# A nanobody against an acyl carrier protein

An aspartate stood out from a helix of the target, the acyl carrier protein of Mycolicibacterium rhodesiae, placing a negative charge beside a strip of leucine, valine and isoleucine side chains. All structures here were modelled, so every effect on binding is a prediction and not a measurement.

Target sequence: MRYSTGSTPFLRPKPNNPNHTEGTTMETKALIQLDLVDWLIDRVAAYLNADPDTIETDKPFGDYGLDSVFALSLCTDLEYEFRILAEPTLAWDYPTIDDMAGHLTEDLGV

Starting nanobody (VHH): DVQLQASGGGSVQAGGSLRLSCVASQNFSSSKGMGWYRQVPGSQRERVALIGDDYTHYAGSVEGRFTISRDNAKNSIYLQMNNLKPEDSAVYYCRARYKKIYWGQGTQVTVSS

The two are predicted to dock like this:
Amino acid sequence: MRYSTGSTPFLRPKPNNPNHTEGTTMETKALIQLDLVDWLIDRVAAYLNADPDTIETDKPFGDYGLDSVFALSLCTDLEYEFRILAEPTLAWDYPTIDDMAGHLTEDLGV
Amino acid sequence: DVQLQASGGGSVQAGGSLRLSCVASQNFSSSKGMGWYRQVPGSQRERVALIGDDYTHYAGSVEGRFTISRDNAKNSIYLQMNNLKPEDSAVYYCRARYKKIYWGQGTQVTVSS
């Protein structure tokens, strides 16, 4: 089964890209992280039934009152949406949107 | 608190050009990304163009026709829109992410055929 619609829906090579570079470039990684941050904002807002514009990306999940149910559902959603296999401790180890997105994009390979 | 002021919308015939501007009240060095989004009534806002320190990105429907740029000294971003089409008609919003998301007021772009 093909997970993720391929990383290309988030990014497309510019017409002037002179080489078909394998792996993720710095520009590509930054755009993936930005998409992941936006997605995480939406997930936190949805779980809290809150306006996404009120979500602070440097605020710990525990300060919102988010619990292990959120953390586990997040791991499931990350696998479906991004093909990211997340450890169950992810939200504990990386307890803000910024921390989590930064960590997850480090694993994309450069 | 961050204020975003957008301007430059208007009416133009197909094939024409417009330039949108957005001024932020806070230094871009603390921003985690800025961009332009647009919304047609009855639809969600869609991403048009993004700019950060190390990247630019465009929606496929505008690539090659629109150019995002920024002037850090003026805390401003711009969207140069060339070869406009009727399907580009929308309300355009600038967006900045600092600790949280901020939106400017919309500016209407209307492209007549």

Numbering runs sequentially along each chain, not by an antibody scheme. Every change was made in the nanobody, and each mutant was built on and compared with the current lead, initially the starting design.

## CDR2 and CDR3 along the target's helical face

Tyr55Asn + Arg97Tyr altered both loops. In CDR2, Tyr55 had rested on the target's Glu27, Ala30, Leu31 and Leu34; in CDR3, Arg97 had lain against target Val37 and formed a salt bridge with target Asp98. Predicted affinity decreased sharply. No reliable pose emerged, and lost packing or lost charge pairing could each have been responsible.

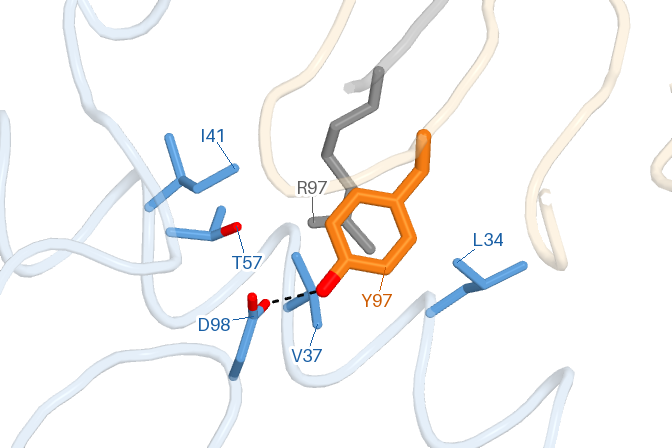
Arg97Tyr, with the old side chain gray, the new one orange, and target Leu34, Val37, Ile41, Thr57 and Asp98 blue. Here and below, any dashes link polar atoms that lie close in one sampled model; the discussion ignores those that don't recur across predictions.

Leu50Gly + Tyr98Phe replaced residues that only grazed the target, CDR2's Leu50 at target Leu31 and Leu34 and CDR3's Tyr98 at target Thr57. The mutant was far inferior by the score and could not be placed with confidence. Such light contacts hardly explained this, though glycine may have loosened the base of CDR2.

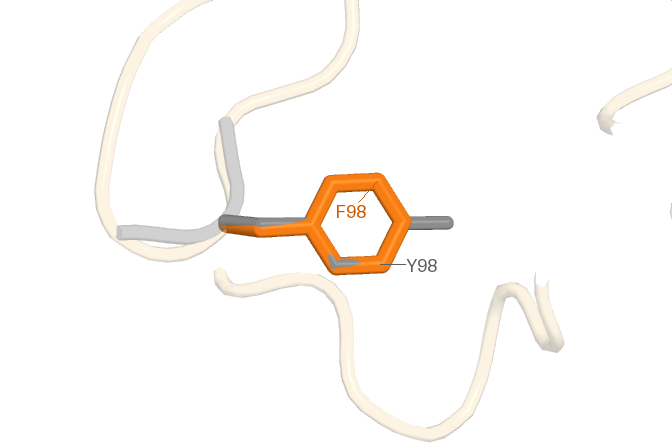
Tyr98Phe laid onto the earlier design's pose, with no target residue near enough to draw.

Arg95Lys + Arg97Lys exchanged the CDR3 arginines that paired with target Asp38 and Asp98, respectively. A large decrease in predicted affinity followed, and the binding mode became uncertain. Both charges had been kept, so arginine's reach or its branched end probably mattered at one position at least.

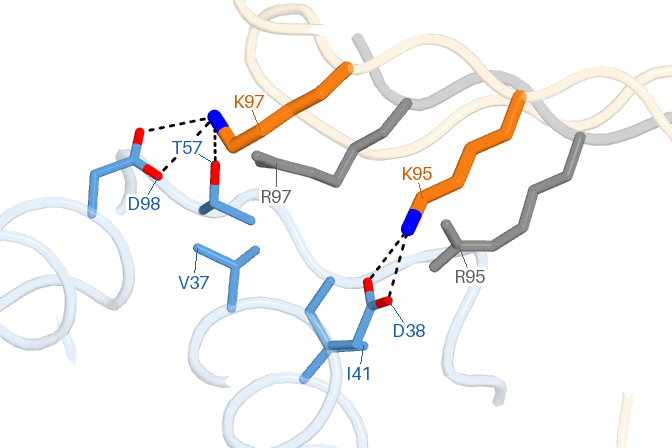
Arg95Lys and Arg97Lys beside target Val37, Asp38, Ile41, Thr57 and Asp98.

Arg97Gly + Tyr98Ser changed neighbours in CDR3, the first touching target Val37 and Asp98, the second brushing target Thr57. By the score it was much inferior, with no dependable pose. Stripping these side chains plausibly uncovered Val37 and made the loop more flexible.

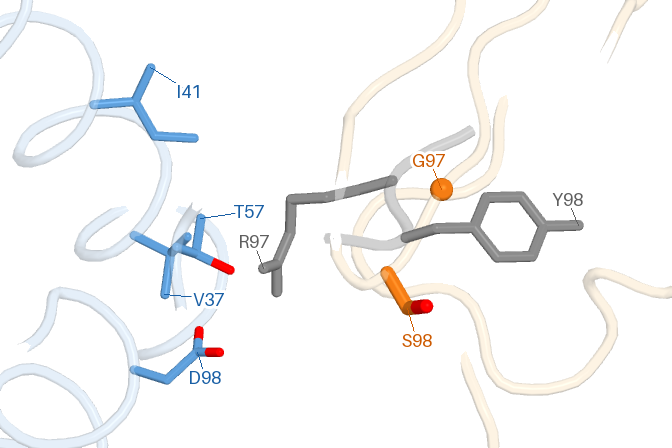
Arg97Gly and Tyr98Ser laid onto the earlier design's pose, near target Val37, Ile41, Thr57 and Asp98.

## CDR2 around target Glu27 and Leu31

Tyr55Trp + Ile101Leu involved the ring lying across target Glu27, Ala30, Leu31 and Leu34, and the CDR3 isoleucine on target Ile41. Predicted affinity decreased. The nanobody shifted, Trp55 lacked the Leu31 contact, and Leu101 left Ile41 and merely skimmed target Asp53. Both replacements were hydrophobic, which suggested a poorer fit of shape at one site or both.

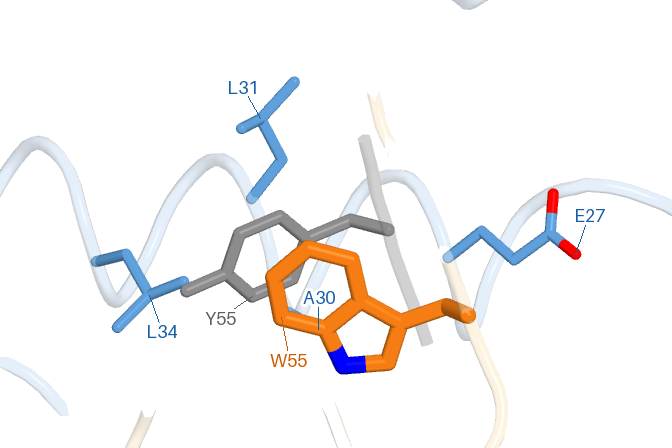
Tyr55Trp with target Glu27, Ala30, Leu31 and Leu34.

Tyr55Phe + Tyr98Phe removed the hydroxyls from that same CDR2 ring and from the one near target Thr57. The score was about level, and the starting design remained the current lead. Phe55 kept the tyrosine's contacts except Leu31. Framework Arg47 met target Thr5 but lost its salt bridge to target Asp38, and nanobody Arg97 lost its own to target Asp98. Neither hydroxyl seemed essential, making Leu50Gly the likelier cause of the earlier loss with Tyr98Phe.

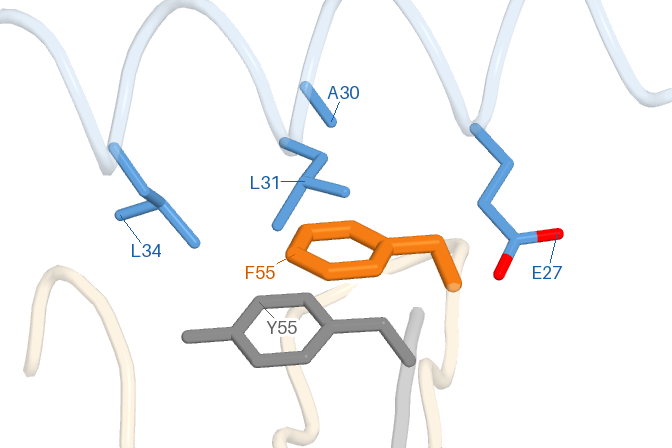
Tyr55Phe with target Glu27, Ala30, Leu31 and Leu34.

Gly52Val + His57Phe lay within CDR2, where Gly52 had no steady partner and His57 leaned on target Leu31. Predicted affinity increased, and this became the current lead. In a shifted pose, Val52 reached target Ala30 and Phe57 covered target Glu27 and Leu31. Nanobody Tyr55 traded target Ala30 and Leu34 for Met26, and nanobody Arg47 released target Asp38. The added nonpolar surface probably outweighed those losses.

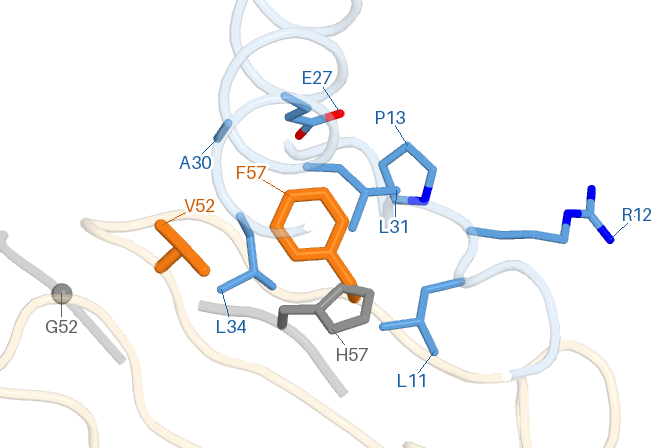
Gly52Val and His57Phe among target residues including Leu11, Glu27, Ala30 and Leu31.

Thr56Trp + Phe57Asn changed a CDR2 threonine lightly touching target Arg12 and Pro13, and the ring on Glu27 and Leu31. It proved inferior by the score. The pose moved, Trp56 only grazed target Asn17, Asn57 retained just Leu31, and nanobody Arg97 lost a hydrogen bond to target Thr57. The tryptophan apparently offered little to replace the phenylalanine's packing.

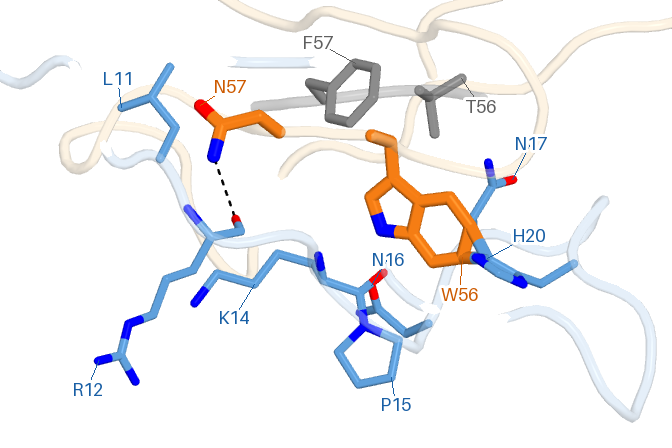
Thr56Trp and Phe57Asn near target residues including Leu11, Arg12, Lys14 and Asn17.

## CDR3 over target Val37 and Asp38

Asp54Ser + Arg95Phe replaced a CDR2 residue without a steady contact and the arginine bridging to target Asp38. Predicted affinity decreased steeply. Neither new residue engaged the target. Nanobody Arg97 turned from target Thr57 and Asp98 to Asp38, while nanobody Ile101 moved from target Ile41 to Asp53. The rearrangement suggested that Asp38 needed a positive partner, which phenylalanine could not be.

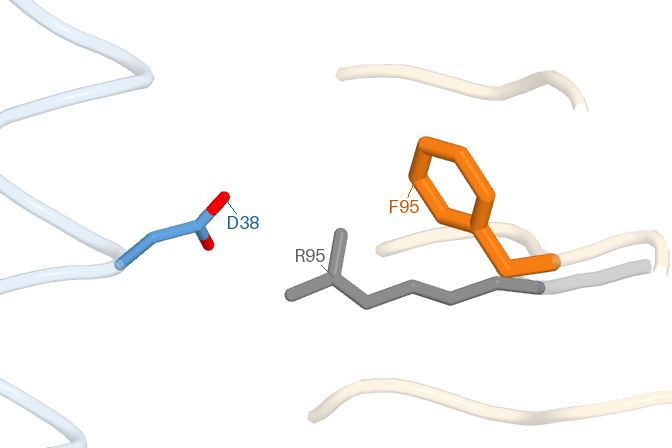
Arg95Phe beside target Asp38.

Tyr55Ile + Arg97Leu put aliphatic side chains where Tyr55 had touched target Met26 and Glu27, and Arg97 target Val37, Thr57 and Asp98. The mutant was superior by the score, and both changes were carried forward. Ile55 kept Glu27 and Leu97 kept Val37. CDR1's Lys32, already paired with target Asp98, gained a hydrogen bond to target Thr57, and nanobody Ile101 added target Asp53. Leucine may have preserved the arginine's packing while Lys32 covered its polar role, but neither change was tested alone.

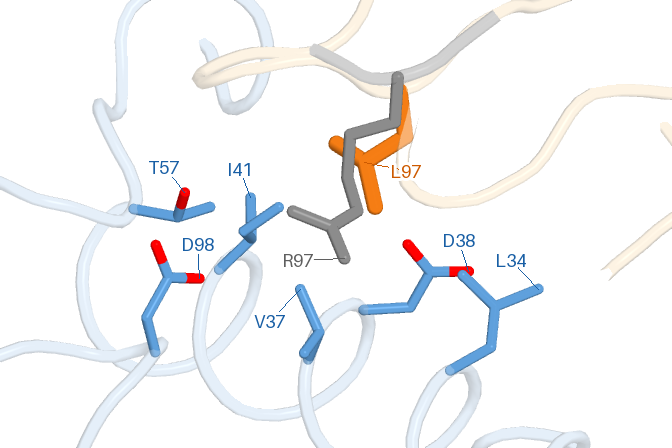
Arg97Leu with target Leu34, Val37, Asp38, Ile41, Thr57 and Asp98.

Tyr58Phe + Leu97Ala altered a CDR2 tyrosine brushing target Phe10 and Leu11, and the leucine on Val37. Predicted affinity decreased greatly, and no trustworthy pose was found. As with glycine earlier, position 97 was probably left too small to cover Val37, although the lost hydroxyl could have contributed.

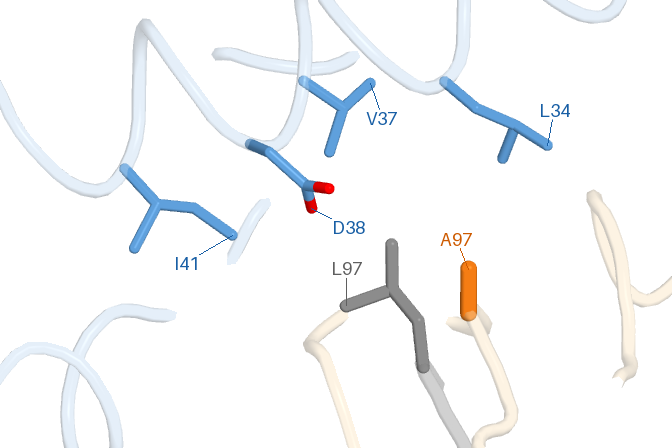
Leu97Ala with target Leu34, Val37, Asp38 and Ile41.

## The flanks of the helical face and the target's loops

Ile55Met + Ala59Ser changed CDR2 residues resting on target Glu27 and Phe10, respectively. Predicted affinity was essentially unchanged, and the current lead stood. Met55 added target Met26 and nanobody Arg47 regained target Asp38, while Ser59 only skimmed target Leu11. Gains and losses may have cancelled.

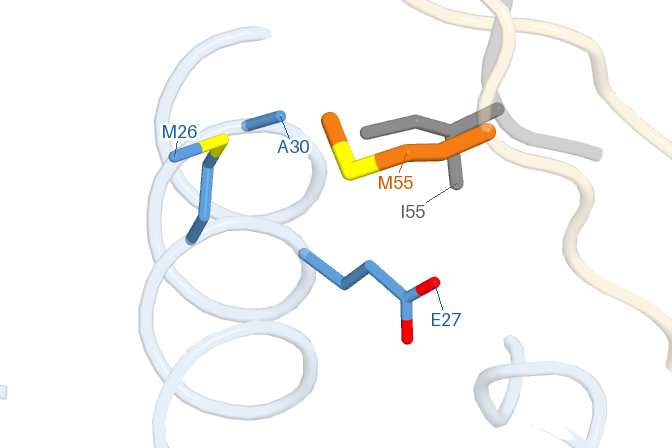
Ile55Met with target Met26, Glu27 and Ala30.

Leu50Val + Ile55Val shortened the side chain grazing target Leu31 and Leu34 and the one on target Glu27. The score hardly moved, and neither change was kept. Val55 held Glu27, while Val50 had no steady contact. Nanobody Val52, Trp103 and Arg47 picked up target Leu34, Tyr3 and Asp38, respectively, perhaps compensating for the smaller side chains.

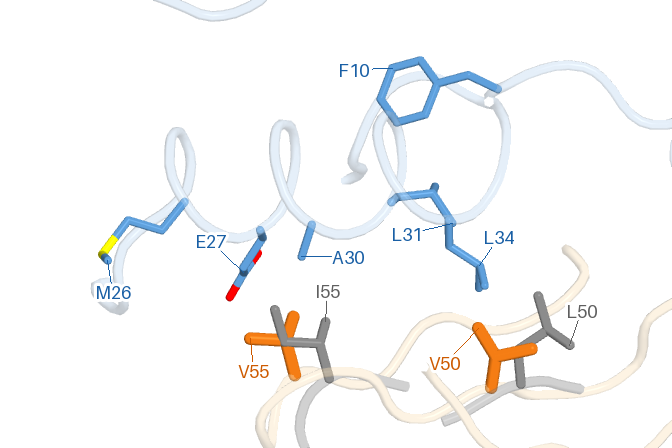
Leu50Val and Ile55Val near target residues including Glu27, Ala30, Leu31 and Leu34.

Lys32Thr + Lys99Asn exchanged two lysines. Lys32 had bonded to target Thr57 and Asp98, while CDR3's Lys99 had made backbone hydrogen bonds with target Thr57 and a salt bridge with target Asp58. The mutant roughly tied with the current lead and was not adopted. Thr32 made no steady contact, but Asn99 kept the backbone bonds and still lay against Asp58. Nanobody Ile55 gained target Leu31 as nanobody Phe57 lost target Glu27. The two salt bridges seemed dispensable here, as ion pairs open to water often are.

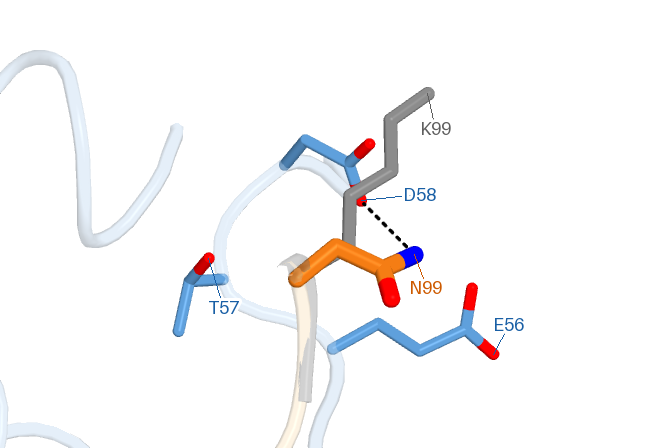
Lys99Asn with target Glu56, Thr57 and Asp58.

Phe28Ile + Phe57Asp replaced a CDR1 ring with no steady partner and the CDR2 ring then touching target Leu11, Glu27 and Leu31. Predicted affinity increased, making this the current lead. The pose shifted, Asp57 formed a salt bridge with target Lys14 while staying on Leu31, and nanobody Ile55 also reached Leu31. The new charge pair, unavailable to the asparagine tried earlier, was a likely reason, though Phe28Ile may have helped indirectly.

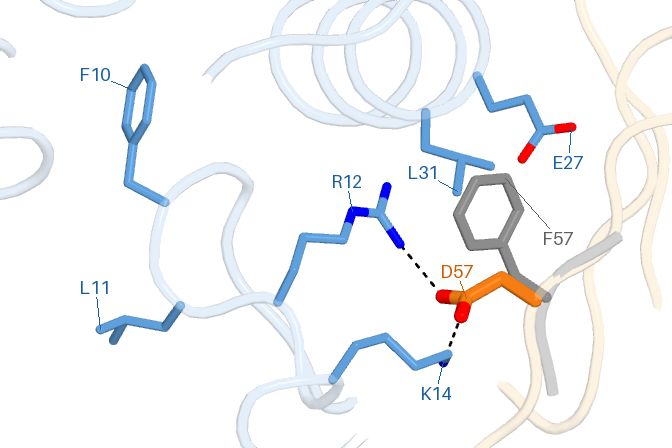
Phe57Asp among target residues including Leu11, Lys14, Glu27 and Leu31.

Leu97Tyr + Lys99Tyr introduced aromatic rings where Leu97 had covered target Val37 and Lys99 had engaged target Thr57 and Asp58. The result was far inferior by the score. Tyr97 left Val37 for target Leu34 and Asp38, hydrogen bonding to the latter. Tyr99 kept the backbone bonds but exchanged target Asp58 for Glu56, and nanobody Ile101 lost target Asp53. Since losing the charge at 99 had been tolerated, ill-fitting bulk at one or both positions seemed the better explanation.

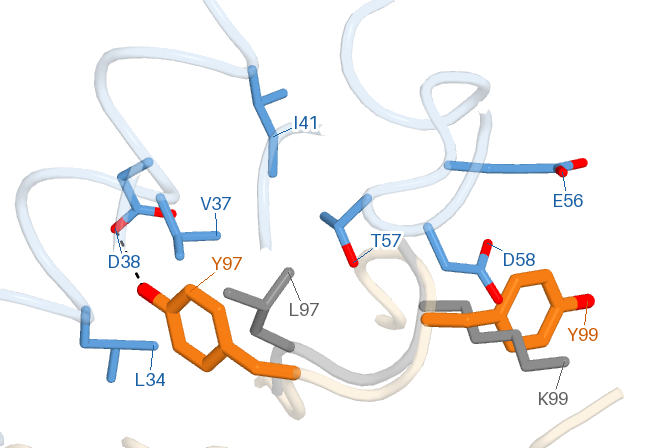
Leu97Tyr and Lys99Tyr with target residues including Leu34, Val37, Asp38, Glu56 and Asp58.

## The whole interface

The best design carried Phe28Ile + Gly52Val + Tyr55Ile + His57Asp + Arg97Leu. It was far superior to the start by the score, and its interface was predicted with confidence.

Final sequence: DVQLQASGGGSVQAGGSLRLSCVASQNISSSKGMGWYRQVPGSQRERVALIVDDITDYAGSVEGRFTISRDNAKNSIYLQMNNLKPEDSAVYYCRALYKKIYWGQGTQVTVSS

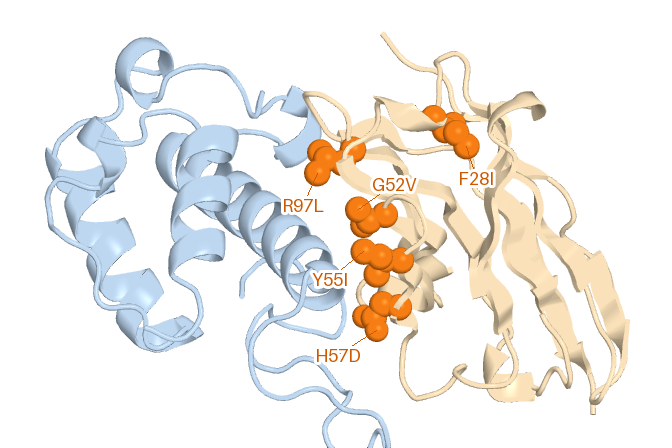
The final complex, with the target pale blue, the nanobody pale orange and side chains differing from the start as orange spheres.

The predictions favored a CDR3 with arginine at 95 facing target Asp38, leucine at 97 covering target Val37, and isoleucine at 101 on target Ile41. Position 99 kept its backbone bonds to target Thr57 with either lysine or asparagine. In CDR2, they favored aspartate at 57 near target Lys14 and modest hydrophobic side chains at 50, 52 and 55 along the target helix from Glu27 to Leu34. Framework Arg47 and Trp103, never varied, added polar contacts to target Asp35 and Asp53.

Because changes came in pairs, what to avoid was also an inference. The predictions disfavored mutants that replaced the nanobody's Arg95, put glycine, alanine or tyrosine at 97, reduced position 50 to glycine, or brought tryptophan to 55 or 56.